# Designing a nanobody against a Bacteroidales DUF3990 domain protein

## The starting design and how it sat

Our target was a DUF3990 domain-containing protein from Bacteroidales, and our binder was a nanobody of 119 residues. Every structure and every verdict in this talk was computed, the verdicts from predicted interface scores; nothing has been measured at the bench. Residues are numbered sequentially along each chain.

Target sequence: MAIYYHGSSVLFKSFDLSHALEGDGKVKFGYGVYLTSRYERAAHYAFNKKRPENKDYYVYTVEGPDKTEYNCLWQSPSCPVSESIVSRVKEKLGEDIPVEAIAEGKYFRKYVANRLVGVQESIKKMFGSAPYIGEIALANLLDSIGVDMMAQPFIWKPPFENIDLAIVNEKKVKILKIEKIELDAKKHLVPGSETLVKLE

Starting nanobody: QVQLAETGGGLVQPGGARTLSCAASESFSDFNTSGWYRQAPGKPRELVAEIFRLGFTLYGDSLKGRFTISRDNAANTVNLQMNNLAPEDTALYYCNAGRYEGRDSQNYWGQGTQVTVSS

Co-folded model of the target and the binder:
């Protein structure tokens, strides 16, 4: 188990993906519970441009699965998808996956997401975008084969300890504590502003 | 031990319809996936339909859109509506549910329910 952080302008007791099929949003690097390895980065993301009237900002400290080659669709440039993940996805789909789609995790995600919703010429679409419902379908498939996350570095320097991730199953994310924070004019954490939120 | 129990099998005329139901001893919300497989005599077991935790569904290629899977969370059942049945649909139909704990894969199967399509 590892520690991650989530920033939000909304106070909640648990993460909820149960309304996935009602959404119409775009995903950054996959569908799931969005977390980061850095507190200050989570704090920066607590500001919601679509709800600027919300002036309360929170950082959730959470416990979730460790990142492994077995359970993580890793989306770093020039990093092929692990053979273990490719094999499990091939078995679930019942079809081969083109070598071009295996070459990088982002190509793999987009290819499979498009394939799951029946998009023609899915190999061409892996350089563009996938439909939102395809991203949800992929998250469901990954969950069903023991892949817990899709992740990428936000600092492109080995050993890639600075990551963003989407956990595909919110039941594997446990909230350990919630802190109310303050943001400066540039929406960065005001150091020392953190105060513990007590939950009933 | 998780227990799965299928109901709804039996003899059906060609072109007929039937609903299979699977009940579980645990909540279906505790599984990453659940669904239906079938096995005809002398053939390998094949996927019929699968419903994932967040509601996405996947169907076997040979079904031509005649089958629909659903989950009833209140009744705690996973149901398979089969329409326009043909003799090639004659098989033993199995309920399946699966989940992962880390790398530990847990898969559970029901005993199966026979569907026989005859003239």
């Amino acid at each position: 188990m590892a520690i991650y952080y989530h920033g939000s302008s909304v106070l909640f007791k648990s993460f909820d993906l149960s309304h996935a099929l009602e959404g119409d949003g775009k995903v950054k690097f996959g569908y799931g519970v969005y977390l980061t390895s850095r507190y200050e980065r989570a704090a920066h993301y607590a500001f919601n441009k679509k709800r600027p009237e919300n002036k309360d900002y929170y950082v959730y400290t959470v416990e979730g699965p460790d990142k492994t080659e077995y359970n993580c669709l890793w989306q770093s440039p020039s990093c092929p998808v692990s053979e273990s993940i490719v094999s499990r996805v091939k078995e679930k789909l019942g079809e081969d996956i083109p070598v071009e789609a295996i070459a990088e995790g982002k190509y793999f995600r987009k290819y499979v997401a498009n394939r799951l919703v029946g998009v023609q010429e899915s190999i061409k679409k892996m350089f563009g975008s996938a439909p939102y419902i395809g991203e949800i379908a992929l998250a469901n498939l990954l969950d069903s084969i023991g892949v817990d996350m899709m992740a990428q570095p936000f600092i492109w320097k080995p050993p890639f300890e600075n990551i963003d991730l989407a956990i595909v199953n919110e039941k594997k994310v446990k909230i350990l504590k919630i802190e109310k924070i303050e943001l400066d004019a540039k929406k960065h954490l005001v150091p020392g502003s953190e105060t513990l939120v007590k939950l009933e | 031990q998780v227990q799965l129990a299928e109901t709804g099998g039996g003899l059906v005329q060609p072109g007929g319809a039937r609903t299979l139901s699977c009940a579980a001893s645990e909540s279906f919300s505790d599984f990453n996936t659940s669904g239906w497989y079938r096995q005809a005599p002398g053939k390998p077991r094949e996927l019929v339909a699968e419903i994932f935790r967040l509601g996405f569904t996947l169907y076997g290629d040979s079904l031509k859109g005649r089958f629909t899977i659903s989950r009833d969370n209140a009744a705690n059942t996973v149901n398979l509506q089969m329409n326009n049945l043909a003799p090639e649909d004659t098989a033993l139909y199995y309920c399946n549910a699966g989940r992962y704990e880390g790398r530990d894969s847990q898969n559970y199967w029901g005993q199966g329910t026979q569907v026989t399509v005859s003239s």

In the starting model, CDR2 did most of the work. The binder's F52, L54 and F56 lay over a helical surface of the target that included L116, A137, N140 and L141. Charged residues flanked them: E50 formed a salt bridge with the target's K92, and R53 formed salt bridges with D143 and E170. CDR1 added N32, hydrogen-bonded to D143, and T33, against S144. From CDR3, Y100 rested near S144, I145 and G146, while R103 touched Y70. This was the first incumbent, the design each new variant had to beat.

## CDR2 and its flanking charges

Step one made three substitutions: R to P at position 53, L to N at position 54 and Y to E at position 100. R53 held the two salt bridges and also hydrogen-bonded to N169 and to the backbone of V168. L54 sat against L17 and N140, with a backbone hydrogen bond to N140, and Y100 covered S144 to G146. The trio was predicted to impair binding, and the incumbent stayed. The model settled on no dependable pose, so there were no new contacts to read. Proline cannot replace arginine's positive charge, which probably hurt, but the three changes cannot be separated.

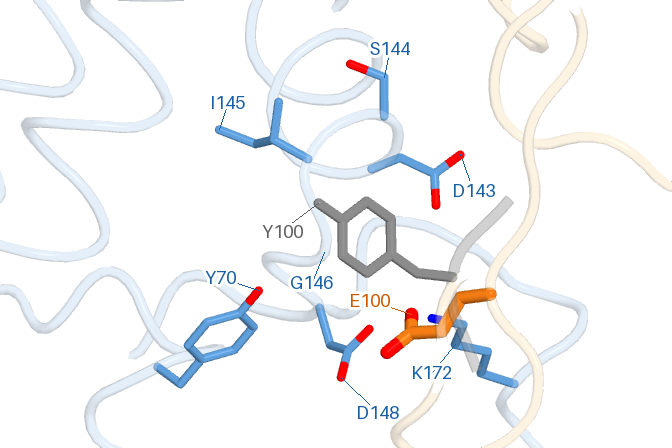
Y to E at position 100, laid onto the earlier design's pose, with the old side chain in gray, the new one in orange and the target's Y70, D143, S144, I145, G146, D148 and K172 in blue. These views use one predicted model apiece and draw its polar contacts as dashes; only those that persist from model to model count as bonds in the text.

Step two returned to the incumbent and paired L to F at position 54 with S to Q at position 105. L54 had the contacts just described; S105, in CDR3, had no steady partner on the target. By the score, this pair was inferior to the incumbent, which was kept. The predicted placement was again unreliable, and the contacts don't explain the result.

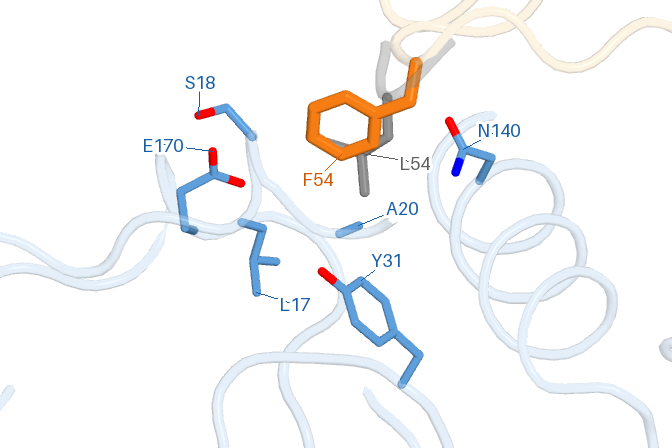
L to F at position 54, shown with the target's L17, S18, A20, Y31, N140 and E170.

Step three was a single substitution in CDR2, E to L at position 50. E50 made the salt bridge with the target's K92. The change was expected to reduce affinity, and it was not carried forward. No trustworthy pose emerged, but the likely reason is simple: leucine has no charge to offer a lysine.

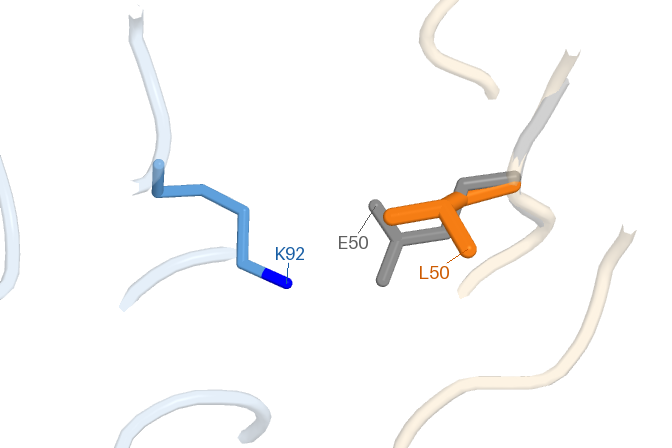
E to L at position 50, laid onto the earlier design's pose, with the target's K92.

## CDR1, position 54 and the CDR3 loop

Step four combined T to H at position 33, L to F at position 54 and D to E at position 104. T33 touched S144, L54 sat against L17 and N140, and D104 had no steady contact. This time the variant was predicted to improve binding, and all three substitutions entered the incumbent.

The pose shifted. H33 still met S144, F54 now lay against L17, S18 and A20, and E104 remained without a partner. Elsewhere, Y37 gained a hydrogen bond to K92, while R53 lost its salt bridge with D143. The broader aromatic ring at 54 may have helped, though the same ring had been in the losing pair of step two, and here it did not act alone.

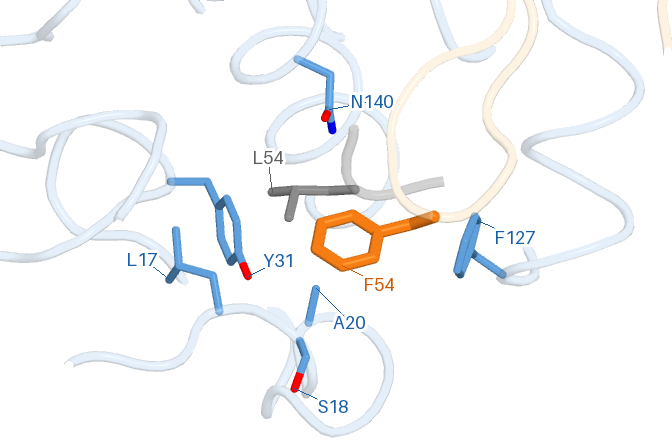
L to F at position 54, shown with the target's L17, S18, A20, Y31, F127 and N140.

Step five tried S to Q at position 105 by itself. In the new pose, S105 made only a marginal contact with the target's K172. The variant was far superior by the score and became the incumbent. Q105 now rested against S144 and G146, and N32 regained its contact with D143. Glutamine's longer polar side chain probably reached a surface that serine could not. The same substitution had lost in step two, in a different pose and with a different partner.

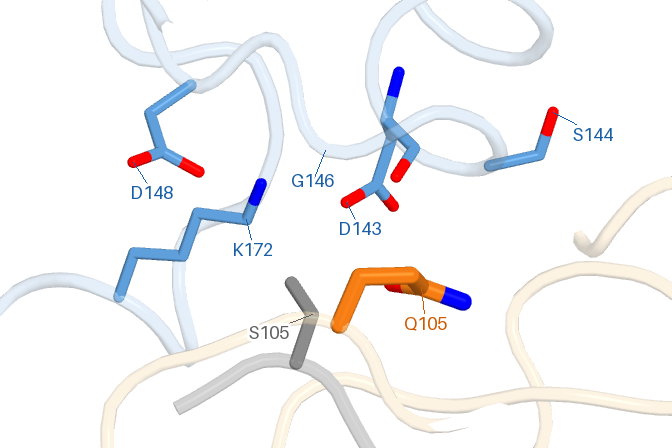
S to Q at position 105, shown with the target's D143, S144, G146, D148 and K172.

## The hydrophobic row at 52, 54 and 56

Step six changed F to L at position 54, F to G at position 56 and R to D at position 103. F54 was touching L17 and I136, F56 lay on A137, and R103 met M1 and formed a salt bridge with E63. Together these substitutions were predicted to impair binding severely, so the incumbent stood. The pose was not dependable. The trio removed hydrophobic surface and reversed a charge facing an acid, and either could have contributed.

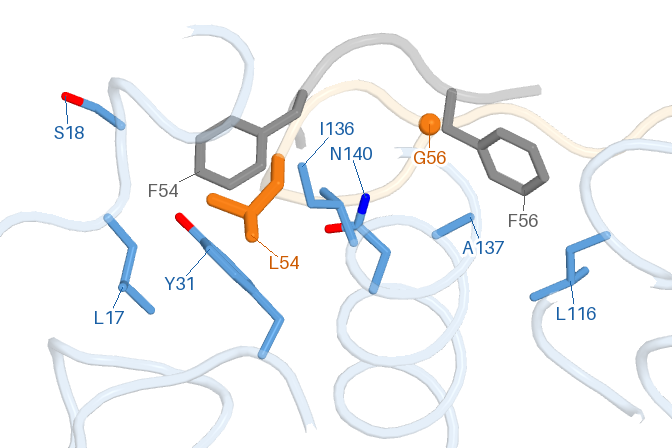
F to L at position 54 and F to G at position 56, shown with the target's L17, S18, Y31, L116, I136, A137 and N140.

Step seven paired F to L at position 52 with Q to V at position 106. F52 covered N140, L141 and S144; Q106 had no steady contact. The pair was expected to enhance affinity by a large margin, and both changes were carried forward.

L52 kept N140 and L141 but let go of S144, and V106 still touched nothing steadily. Around them, F54 and F56 both gained contact with N140, and the backbone of T57 formed a hydrogen bond to S122. A slimmer side chain at 52 may have let its neighbours settle closer, though position 106 changed too.

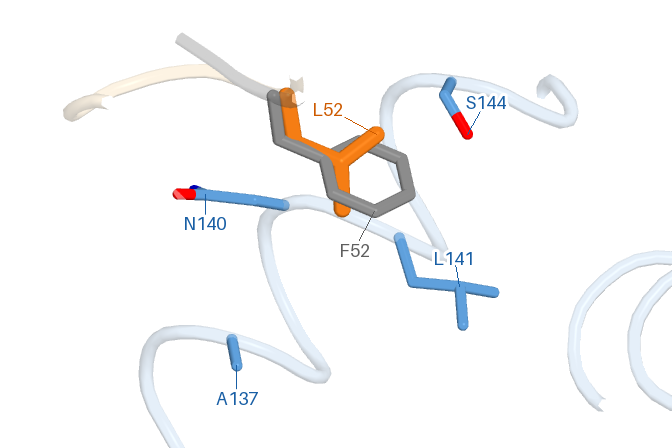
F to L at position 52, shown with the target's A137, N140, L141 and S144.

Step eight put V at position 52 in place of L, V at position 56 in place of F, and D at position 103 in place of R. L52 rested on N140 and L141, F56 now reached L21, I123, I133, I136, A137 and N140, and R103 touched M1. By the score, the result was far inferior, and nothing was kept. The model offered no reliable pose. Valine is much smaller than phenylalanine, so lost coverage at 56 is a fair suspicion, but not an isolated cause.

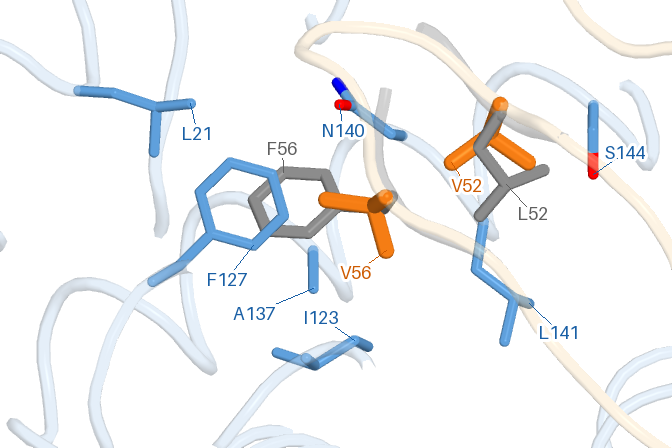
F to V at position 56 and L to V at position 52, laid onto the earlier design's pose, with the target's L21, I123, F127, A137, N140, L141 and S144.

## All three loops at once

Step nine touched each loop: H to S at position 33, F to L at position 54 and R to P at position 103. H33 met S144, F54 spanned L17, S18, A20, I136 and N140, and R103 lay by M1. Binding was predicted to be much weaker than the incumbent's, which stayed in place.

Here the new pose could be read, and it had moved. S33 had no steady contact, L54 kept only N140, now with a backbone hydrogen bond as well, and P103 made a slight contact with Y70. R53 regained its salt bridge with D143, but Y37 lost its hydrogen bond to K92. The smaller side chain at 54 covering less of the target is a likely part of the loss.

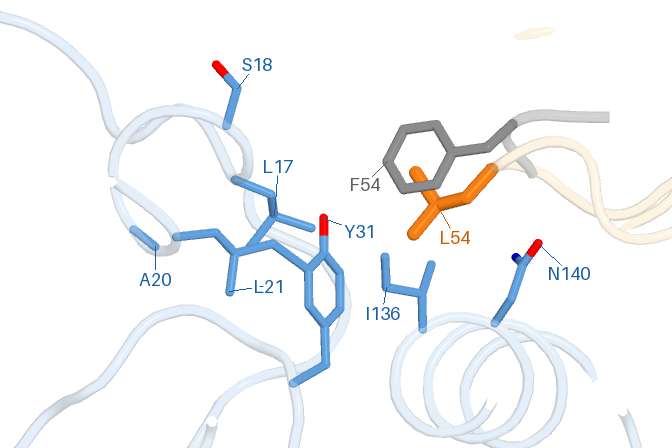
F to L at position 54, shown with the target's L17, S18, A20, L21, Y31, I136 and N140.

Step ten tested L to E at position 52, F to D at position 54 and Y to V at position 100. The first two side chains sat where we left them, on N140 and L141 and on the L17-to-N140 patch; Y100 lay against K172. The trio was expected to reduce affinity greatly, and the incumbent was retained. No pose could be trusted. Two acids placed among largely hydrophobic contacts would be costly to bury, which probably mattered.

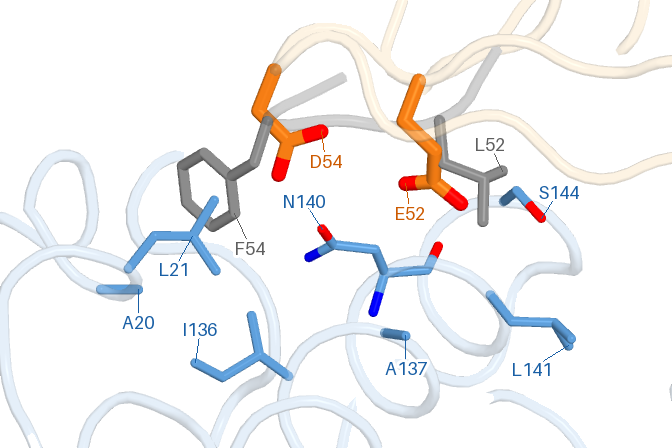
F to D at position 54 and L to E at position 52, laid onto the earlier design's pose, with the target's A20, L21, I136, A137, N140, L141 and S144.

## The edges of the interface

Step eleven made two conservative-looking changes in CDR2, E to D at position 50 and L to I at position 58. E50 lay along K92 and held its salt bridge; L58 rested on Q120. The pair was far inferior by the score, and the incumbent held. The pose was unreliable. Aspartate keeps the charge but is shorter, so it may have reached K92 poorly, although the change at 58 could share the blame.

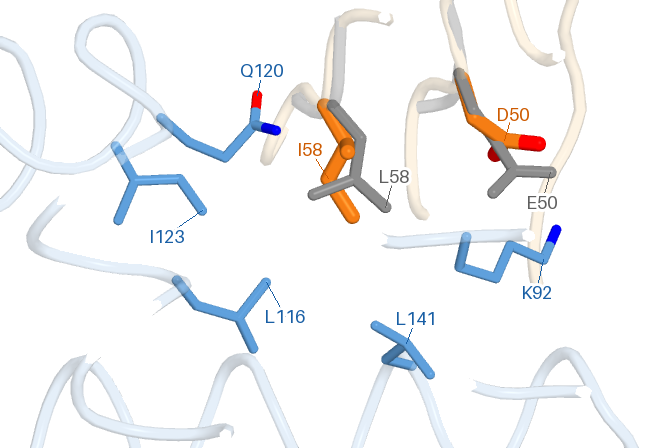
L to I at position 58 and E to D at position 50, laid onto the earlier design's pose, with the target's K92, L116, Q120, I123 and L141.

Step twelve was a lone substitution in CDR3, R to L at position 103. R103's recorded contact was with M1. The change was predicted to impair binding strongly and was dropped. With no dependable pose, the contacts don't explain the size of this loss: leucine, too, could sit against a methionine.

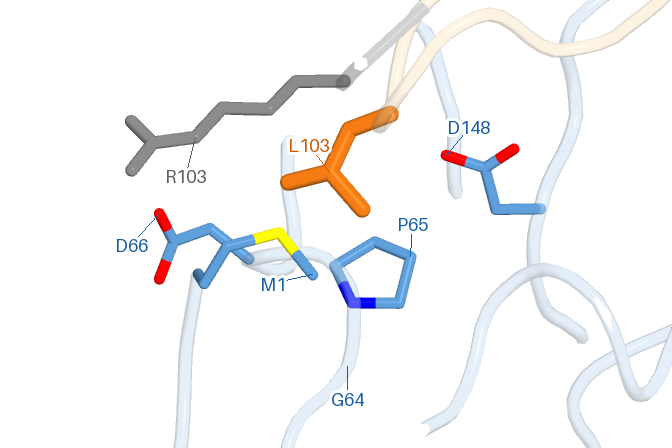
R to L at position 103, laid onto the earlier design's pose, with the target's M1, G64, P65, D66 and D148.

## Aliphatic side chains and CDR1

Step thirteen swapped F to L at position 54, F to I at position 56 and Q to L at position 105. The two phenylalanines covered the helical patch, and Q105 met S144 and G146. Affinity was expected to fall sharply, and the incumbent remained.

L54 was left with N140 alone, through its side chain and a backbone hydrogen bond. I56 touched I123, F127, A137 and N140, while L105 moved to I145 and G146. Even a regained salt bridge from R53 to D143 and a new hydrogen bond from Y100 to D148 did not rescue the score. Smaller side chains at 54 and 56 probably covered too little surface.

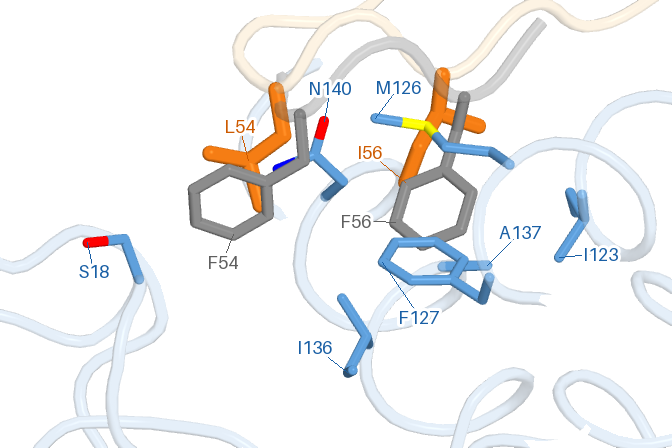
F to I at position 56 and F to L at position 54, shown with the target's S18, I123, M126, F127, I136, A137 and N140.

Step fourteen changed D to Q at position 30, in CDR1. D30 had only a marginal contact with the target's K171. This single substitution was nevertheless far inferior by the score, and D30 was kept. The pose was not dependable. Losing a negative charge near a lysine may have counted, but so slight a contact does not account for so large a drop.

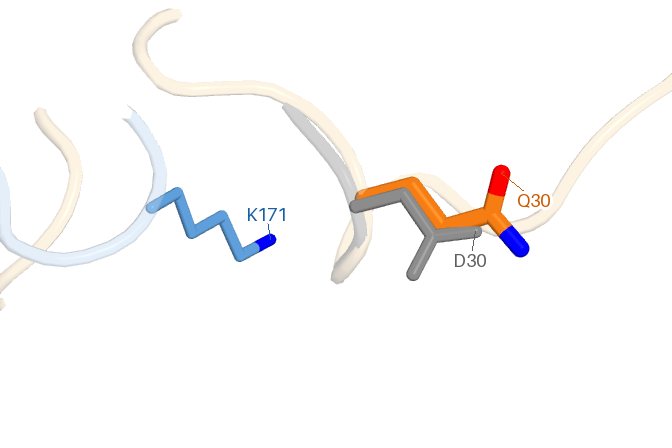
D to Q at position 30, laid onto the earlier design's pose, with the target's K171.

Step fifteen joined N to Y at position 32 with L to F at position 52. N32 hydrogen-bonded to both the side chain and the backbone of D143, and L52 lay on N140 and L141. The pair was predicted to weaken binding greatly, and neither change was adopted. There was no reliable pose. Tyrosine is far bulkier than asparagine and may not have fitted beside D143, but the two changes were never separated.

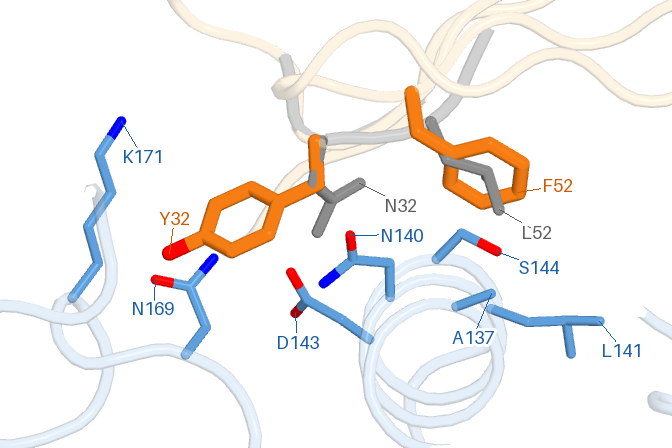
N to Y at position 32 and L to F at position 52, laid onto the earlier design's pose, with the target's A137, N140, L141, D143, S144, N169 and K171.

Step sixteen changed L to P at position 58, where L58 rested on Q120. It was expected to reduce affinity by a wide margin, and the incumbent stood. P58 moved to L116; F56 lost I123 and N140, and T57 lost its backbone hydrogen bond to S122. Proline restricts the backbone, which probably disturbed these neighbours.

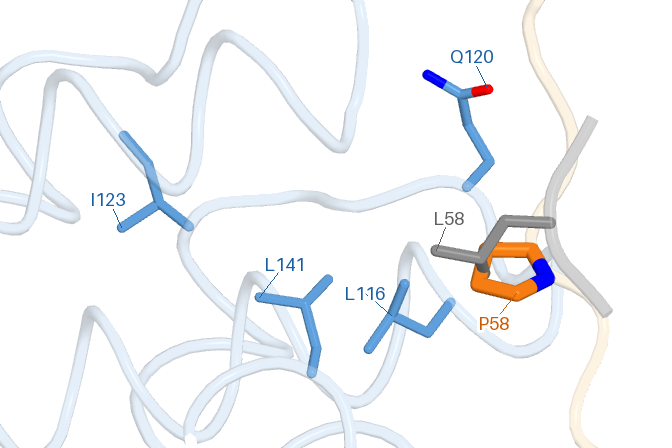
L to P at position 58, shown with the target's L116, Q120, I123 and L141.

## The resulting interface

The overall best was therefore the design from step seven, predicted to be far superior to the start. It carried H33, L52, F54, E104, Q105 and V106.

Best design: QVQLAETGGGLVQPGGARTLSCAASESFSDFNHSGWYRQAPGKPRELVAEILRFGFTLYGDSLKGRFTISRDNAANTVNLQMNNLAPEDTALYYCNAGRYEGREQVNYWGQGTQVTVSS

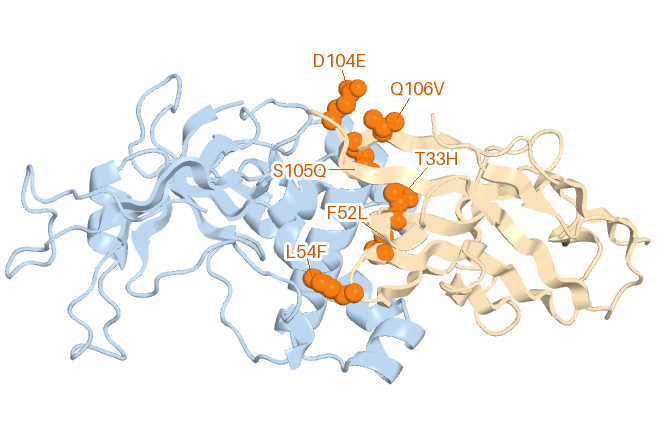
The whole final complex, with the target in pale blue, the binder in pale orange and the side chains that differ from the start as orange spheres.

## What this target wants from a binder

The predictions favor a hydrophobic CDR2 held between polar and charged contacts. Positions 54 and 56 appear to want large aromatic side chains over the patch formed by L17, A20, L21, I123, I133, I136 and A137. Leucine or aspartate at 54, and glycine, valine or isoleucine at 56, appeared only in losing variants, though always in company. Phenylalanine at 54 itself lost once, in the starting background. Position 52 seems to suit leucine, beside N140 and L141; valine, glutamate and a return to phenylalanine all fell in combinations.

Around that patch, charge and reach matter. Position 50 favors glutamate for K92: leucine lost alone, and aspartate lost alongside another change. Position 105 favors glutamine, whose gain over serine was isolated. Arginine at 103, aspartate at 30 and leucine at 58 are each supported by a single substitution that lost, even where the contacts explain little. Asparagine at 32 and arginine at 53 have plausible polar partners, but their replacements were tested only in groups.

What to avoid, then, is acid in the hydrophobic patch, small side chains at 54 and 56, and proline at 58. One untested concern remains: the binder's D61 sits near the target's E95, a pairing of like charges that a future design might relieve.